# Shaping a minibinder for an archaeal ferredoxin-type protein

The target is an archaeal 4Fe-4S ferredoxin-type domain-containing protein.

Target sequence: MSFIQRGYLEEDELPPKPSEERLKKRNVAYIECPQEIPCSPCVESCKYDAIEMKNINDTPKVDYEKCTGCMRCIKVCPGLAIFMLRLRNGRGYVTIAYEFLPTPKKGDTVTLLNRRGEVVGEGVVTWVLPPERNEKTALVTVEVDPALIYEVRAIKVNV

Starting binder sequence: NKKLMNELKKLREKYLSKPEFEAFENYDLAMDVEKIYLKYGSKKDYKEAAKFILDMLEKDFGAPKEMQDYMEGVMRKAMEKAENQ

Backbone model:
Amino acid sequence: MSFIQRGYLEEDELPPKPSEERLKKRNVAYIECPQEIPCSPCVESCKYDAIEMKNINDTPKVDYEKCTGCMRCIKVCPGLAIFMLRLRNGRGYVTIAYEFLPTPKKGDTVTLLNRRGEVVGEGVVTWVLPPERNEKTALVTVEVDPALIYEVRAIKVNV
Amino acid sequence: NKKLMNELKKLREKYLSKPEFEAFENYDLAMDVEKIYLKYGSKKDYKEAAKFILDMLEKDFGAPKEMQDYMEGVMRKAMEKAENQ
């Protein structure tokens, strides 16, 4: 069953994981881009040449050592397929693009969802970058169990 | 504009007290700078305020050029917003 039929990536379709040592330094971009769509905004947005494609039809690859964690690429991805991952002080952090209202606030408890849309727990919002004027997209960071940094890919804001 | 500059100096002390200065801190500082500039600043204050903040990023935090460029863009947009209020 292909991504087109499932609507989510399988484990063997995911990019290689950054090292734990790299995750502990600072945020790192993890791109879960489905293949077969000509697209290059993430490559073009990166000032550090950390995101590469062999050609327009390949999925992007991240050089985790070149990635600074600046988060600029998250907003340019039309599929919202870019996440920032970090480990710090025994906790995990996932930064996502978020386009729904209301925008959550730092300190909010939110429902954590995996790439299939299944609930995997609750987490706390630790950082928010509100959308700029004429933009829809906020950046939201949630603190999670470190074992969940490769599972959490969405949040549901509790009202 | 003494009030504006005093508030920017308070921001510098706030961020110097943090254990690190990386992407989150740069975005948070940019939001804080925007708020302070919209509250206290005007077009004529831009050059002095921008120099203070960009010098701080470079000299106090060793921020790469990309962070400095982002901050300068935020400050220009804030100046334009203040002018239209």

Every structure and binding effect described here is computed, not measured.

## Round 1: Phe24Glu and Asp32Glu

Phe24Glu with Asp32Glu: keep or toss, binding-wise?

Prediction: Keep; modelled binding improves, and this becomes the parent sequence.

On the binder's second helix, Phe24 lies against the target's Asn27, Met71, Trp127 and Thr141. Glutamate gives up Thr141 but stays against Met71 and Trp127 and hydrogen-bonds to Asn27, which a phenyl ring cannot do. Elsewhere, binder Glu66 gains target Cys70, while binder Tyr27 loses Met71. Position 32 has no lasting contact in either form, so the hydrogen bond is a plausible cause, though the replacements are not separated.

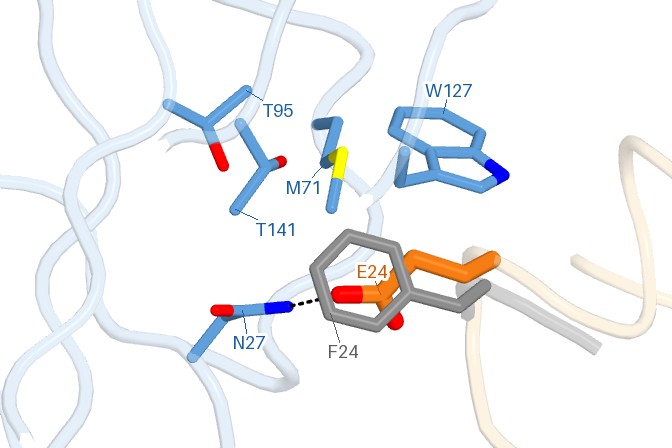
Phe24Glu near target Asn27, Met71 and Trp127, with the old side chain gray, the new one orange and target residues blue. In every panel, a dashed line is a polar contact in that particular model; a bond that most other predictions lack is treated as absent in the text.

## Round 2: Tyr27Trp

Can you tell me if Tyr27Trp compromises binding?

Prediction: Yes, computed binding is compromised, and tyrosine stays.

Binder Tyr27, also on the second helix, hydrogen-bonds to the backbone of target Cys70 and rests on Trp127 and Leu129. Tryptophan preserves all this and also reaches Arg72 and Lys75. The contacts do not explain the loss, but they show that touching more residues need not help.

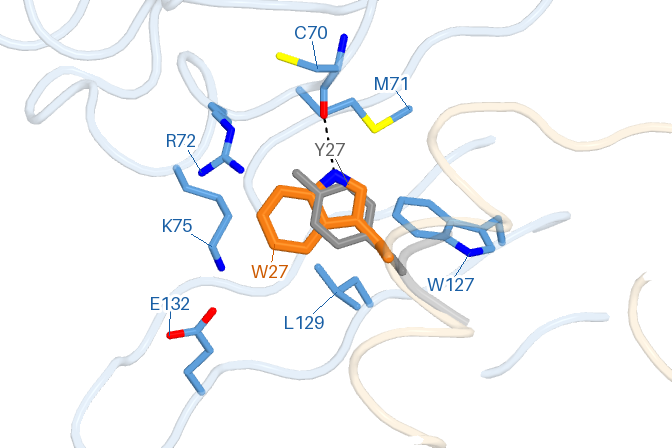
Tyr27Trp among target Cys70, Arg72, Lys75, Trp127 and Leu129.

## Round 3: Ser17Lys, Glu24Lys and Gly62Lys

Would you expect the Ser17Lys, Glu24Lys and Gly62Lys variant to keep, gain or lose binding?

Prediction: It is likely to lose binding, so the parent sequence stands.

Lys24 still lies along target Met71 and Trp127, but trades the hydrogen bond with Asn27 for one with Thr141. Binder Tyr27 regains Met71. Positions 17, in the first helix, and 62, in a loop, never settle against the target. The lost bond may matter, as may adding positive charge against a site rich in arginine and lysine.

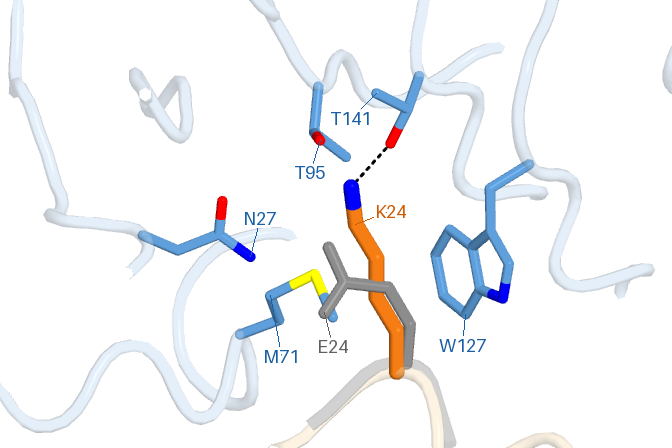
Glu24Lys beside target Asn27, Met71, Trp127 and Thr141.

## Round 4: Tyr27Trp, Lys35Glu and Pro64Asp

Tyr27Trp, Lys35Glu and Pro64Asp together: keep or toss?

Prediction: Either; modelled binding is about the same, and the parent sequence is retained.

Trp27 keeps tyrosine's contacts and adds target Met71, Arg72 and Lys75. In a binder loop, Pro64 only grazes target Tyr48, whereas aspartate rests against it and forms a hydrogen bond. Position 35 stays out of contact, and binder Glu66 loses Cys70. Since Trp27 alone is unfavorable, another replacement may be compensating.

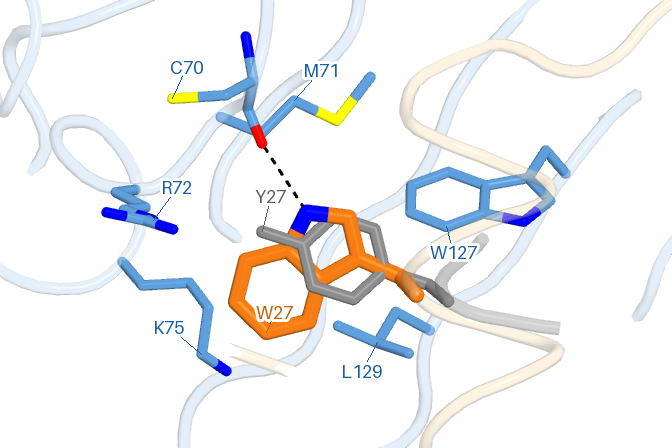
Tyr27Trp with target Cys70, Met71, Arg72, Lys75, Trp127 and Leu129.

## Round 5: Asn26Phe, Ala50Ser and Glu66Pro

Do Asn26Phe, Ala50Ser and Glu66Pro compromise binding?

Prediction: They don't; they strengthen computed binding, and all three enter the parent sequence.

On the binder's fourth helix, Glu66 touches target Tyr48 and Cys70 and forms a salt bridge with Arg72. Proline surrenders the bridge and Cys70 and settles against Lys47 and Tyr48. Binder Pro64 now meets Tyr48 too, and Ala23 reaches Met71. Positions 26 and 50 make no sustained contact. Proline's rigid ring may steady the start of this helix, but the credit belongs to the group.

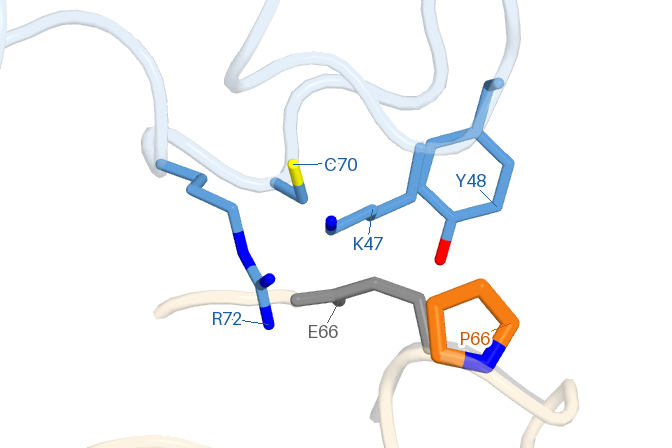
Glu66Pro near target Lys47, Tyr48, Cys70 and Arg72.

## Round 6: Glu20Lys, Glu24Ile and Tyr27Val

Is the variant with Glu20Lys, Glu24Ile and Tyr27Val expected to keep, gain or lose binding?

Prediction: It is likely to lose a great deal, and is dropped.

No reliable complex emerges, so we can only reason from the parent sequence. There, the binder's loop residue Glu20 pairs with target Arg88, which would repel lysine. Isoleucine cannot reproduce Glu24's hydrogen bond to Asn27, and valine lacks tyrosine's reach and hydroxyl. Any of these could contribute.

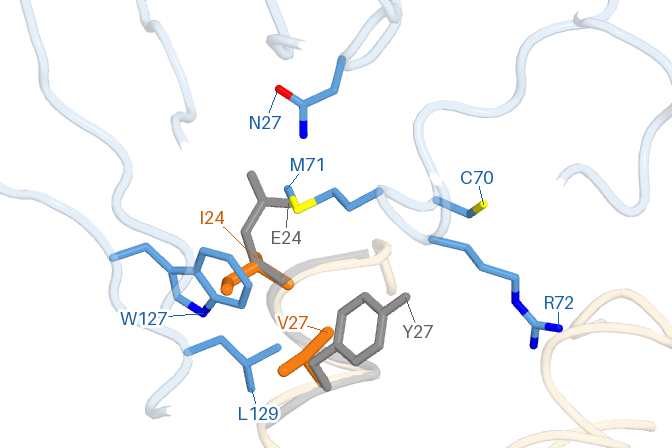
Glu24Ile and Tyr27Val laid onto the parent's pose, near target Asn27, Cys70, Met71 and Trp127.

## Round 7: Asp28Trp and Tyr70Arg

What about Asp28Trp with Tyr70Arg: keep or toss?

Prediction: Toss; modelled binding worsens sharply.

In the parent sequence, Asp28 on the second helix hydrogen-bonds to target Trp127, and Tyr70 on the fourth to target Glu132. The variant has no dependable placement. Tryptophan replaces a small hydrogen-bond acceptor with a bulky ring, and arginine, though it could pair with Glu132, brings positive charge toward target Arg72. We cannot tell which matters more.

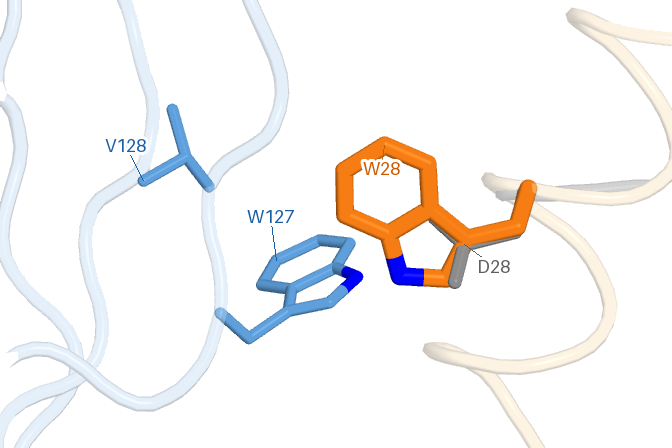
Asp28Trp laid onto the parent's pose, beside target Trp127 and Val128.

## Round 8: Pro66Asp

Can you say whether Pro66Asp compromises binding?

Prediction: Yes, computed binding weakens, so proline remains.

Aspartate hydrogen-bonds to target Tyr48 and forms a salt bridge with Arg72, but loses proline's contact with Lys47. Binder Pro64 also slips off Tyr48. This lone replacement suggests that proline's shape and stiffness are worth more here than a charge pair, which water competes for at a protein's surface.

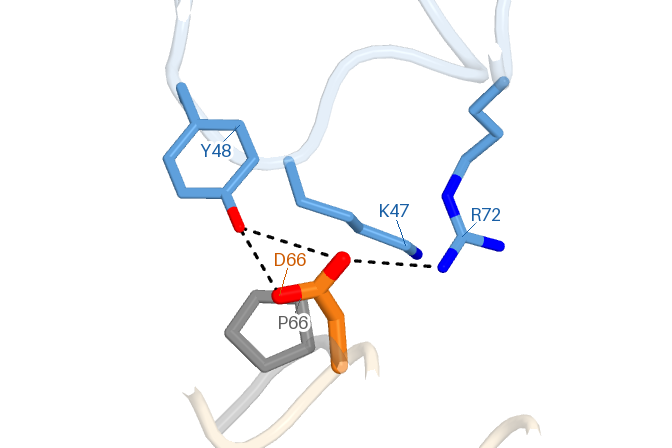
Pro66Asp beside target Lys47, Tyr48 and Arg72.

## Round 9: Glu24Asn, Tyr27Lys and Tyr70Ser

Should Glu24Asn, Tyr27Lys and Tyr70Ser together keep, gain or lose binding?

Prediction: A large loss is likely, and none is carried forward.

The variant cannot be placed with confidence. Asparagine is shorter than Glu24 and may miss target Asn27. Lysine removes the ring lying on Trp127 and Leu129, and serine probably cannot span Tyr70's distance to Glu132. Their separate costs are unknown.

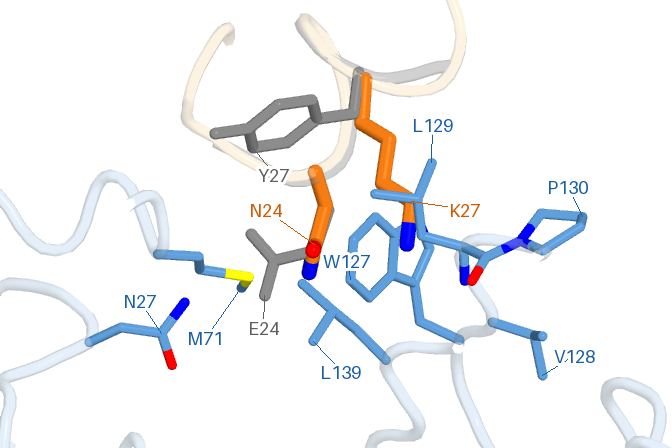
Tyr27Lys and Glu24Asn laid onto the parent's pose, near target Asn27, Met71, Trp127 and Leu129.

## Round 10: Glu24Asp, Met31Glu and Pro66Gln

Glu24Asp, Met31Glu and Pro66Gln: keep or toss?

Prediction: Toss; modelled binding is far worse.

No trustworthy arrangement is found. Met31, on the binder's second helix, normally covers target Leu129 and Pro130, a nonpolar patch poorly suited to glutamate. Aspartate keeps Glu24's charge but shortens its reach toward Asn27, and glutamine removes the ring that meets Lys47 and Tyr48. Each is a possible cause.

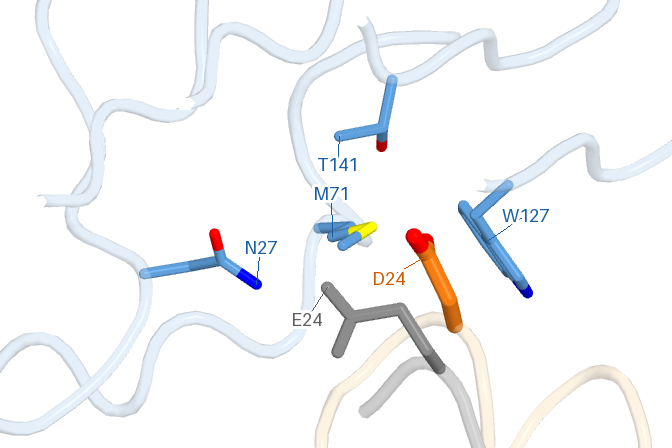
Glu24Asp laid onto the parent's pose, with target Asn27, Met71, Trp127 and Thr141.

## Round 11: Tyr27His

Does Tyr27His compromise binding?

Prediction: Yes, computed binding is severely compromised, and tyrosine is kept.

This replacement alone leaves the binder without a convincing position on the target. Histidine is aromatic, but shorter and more polar than tyrosine or tryptophan. It probably cannot both reach the backbone of target Cys70 and cover Trp127 and Leu129, as those larger side chains do.

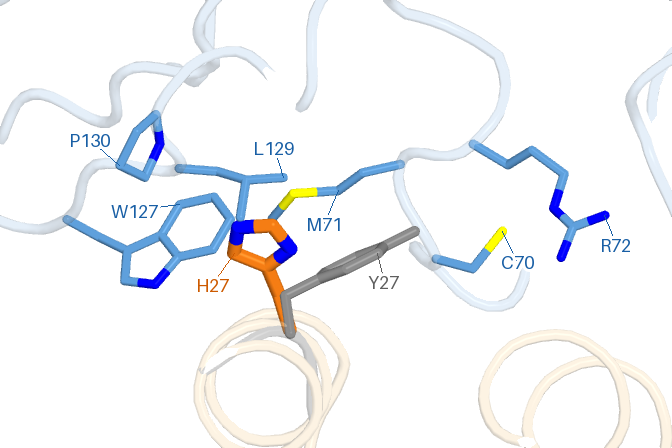
Tyr27His laid onto the parent's pose, among target Cys70, Met71, Trp127 and Leu129.

## Round 12: Pro64Asp

Would you expect the Pro64Asp variant to keep, gain or lose binding?

Prediction: It is likely to gain, and becomes the parent sequence.

Binder Pro64 touches target Tyr48 but has no polar side-chain group. Aspartate preserves the contact and adds a hydrogen bond, the likely source of the gain. This also supports the idea that Asp64 offsets Trp27 in round 4.

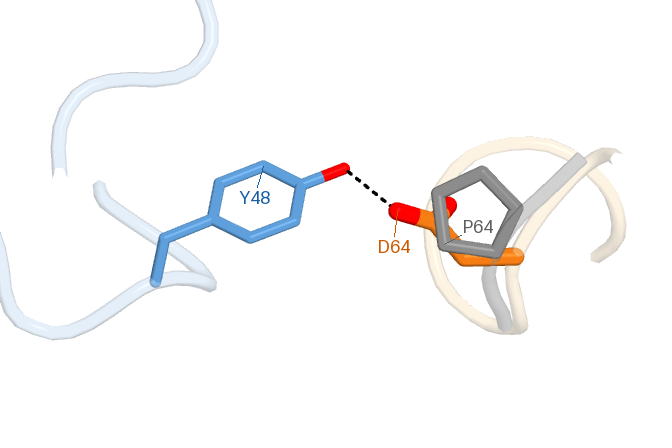
Pro64Asp beside target Tyr48.

## Round 13: Glu25Asp and Pro66Glu

Glu25Asp with Pro66Glu: keep or toss?

Prediction: Toss; modelled binding worsens.

In this parent sequence, Pro66 touches target Lys47 and Tyr48, and its backbone hydrogen-bonds to Arg72. Glutamate keeps Lys47 and forms a salt bridge with Arg72, but loses Tyr48 and the backbone bond. Binder Asp64 no longer nestles against Tyr48 either. Binder position 25 has no regular contact, so the result probably echoes round 8, with proline supporting the fit around Tyr48.

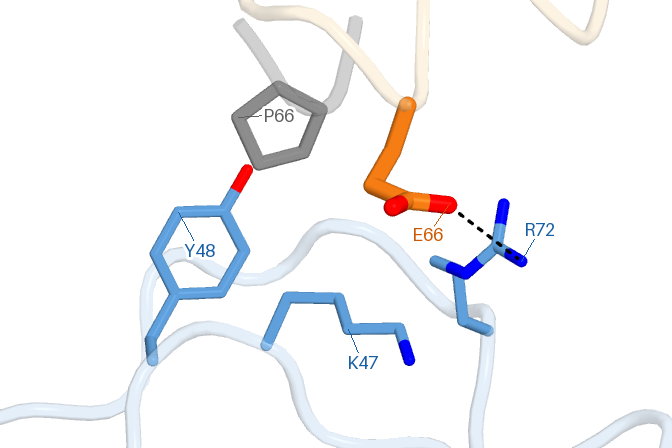
Pro66Glu near target Lys47, Tyr48 and Arg72.

## Round 14: Tyr27Trp and Ala63Val

Can you tell me if Tyr27Trp with Ala63Val compromises binding?

Prediction: No, computed binding is roughly intact, and the parent sequence is unchanged.

Trp27 holds the bond to target Cys70 and the contacts with Trp127 and Leu129, adding Met71, Arg72 and Lys75. Binder Asp28 draws against Trp127, and Met67 against Cys70 and Arg72, while loop position 63 stays uninvolved. Why these additions bring no benefit is unclear.

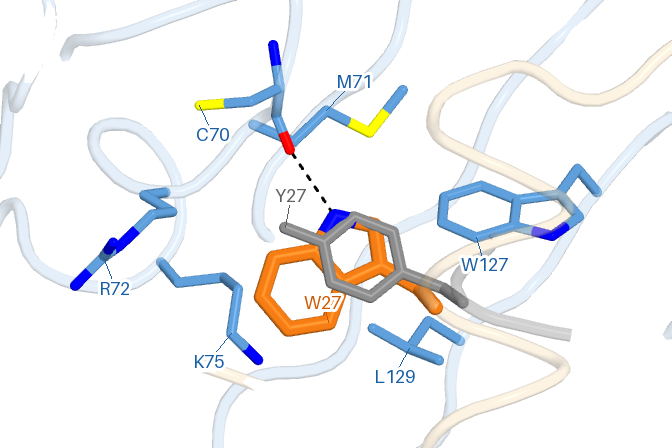
Tyr27Trp surrounded by target Cys70, Met71, Arg72, Lys75, Trp127 and Leu129.

## Round 15: Glu20Ile, Glu22Asp and Glu24Leu

Is the Glu20Ile, Glu22Asp and Glu24Leu variant expected to keep, gain or lose binding?

Prediction: It is likely to lose heavily, and is set aside.

The binder's loop residues Glu20 and Glu22 form salt bridges with target Arg88 and Arg86, respectively. Isoleucine cannot form the first, aspartate may fall short of the second, and leucine cannot hydrogen-bond to Asn27. With no credible complex for the variant, these explanations remain inferences.

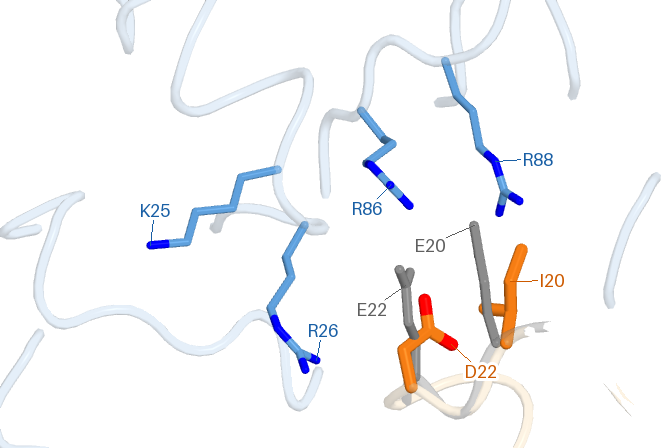
Glu20Ile and Glu22Asp laid onto the parent's pose, near target Lys25, Arg26, Arg86 and Arg88.

## The resulting design

The best design comes from round 12 and carries Phe24Glu, Asn26Phe, Asp32Glu, Ala50Ser, Pro64Asp and Glu66Pro. Its interface is modelled with confidence, and its predicted binding is far better than the starting design's.

Final binder sequence: NKKLMNELKKLREKYLSKPEFEAEEFYDLAMEVEKIYLKYGSKKDYKEASKFILDMLEKDFGADKPMQDYMEGVMRKAMEKAENQ

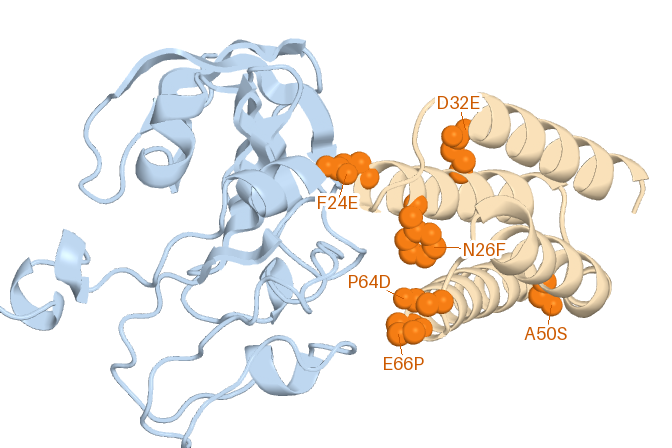
The whole final complex, with the target pale blue, the binder pale orange and side chains that differ from the start as orange spheres.

## What does this target want from a binder?

On the binder's second helix, the predictions favor Tyr27, which bonds to the backbone of target Cys70 while covering Trp127 and Leu129. Histidine is very costly there, and tryptophan at best breaks even alongside other replacements. Around it, the favored design has small Ala23 against Cys70 and Met71, Glu24 bonded to Asn27, Asp28 bonded to Trp127, and nonpolar Met31 over Leu129 and Pro130. In the preceding loop, acidic Glu20 and Glu22 meet target Arg88 and Arg86. None of these neighbors is tested alone, so their individual importance is less certain.

At the other patch, the predictions favor Asp64 for its hydrogen bond to target Tyr48, and rigid Pro66 against Lys47 and Tyr48. They argue against trading that proline for an acid, even with a salt bridge to Arg72 on offer, and against combinations that strip acidic contacts or add positive charge facing this basic surface. Binder Lys81 still sits near target Arg133, a possible repulsion that remains untested.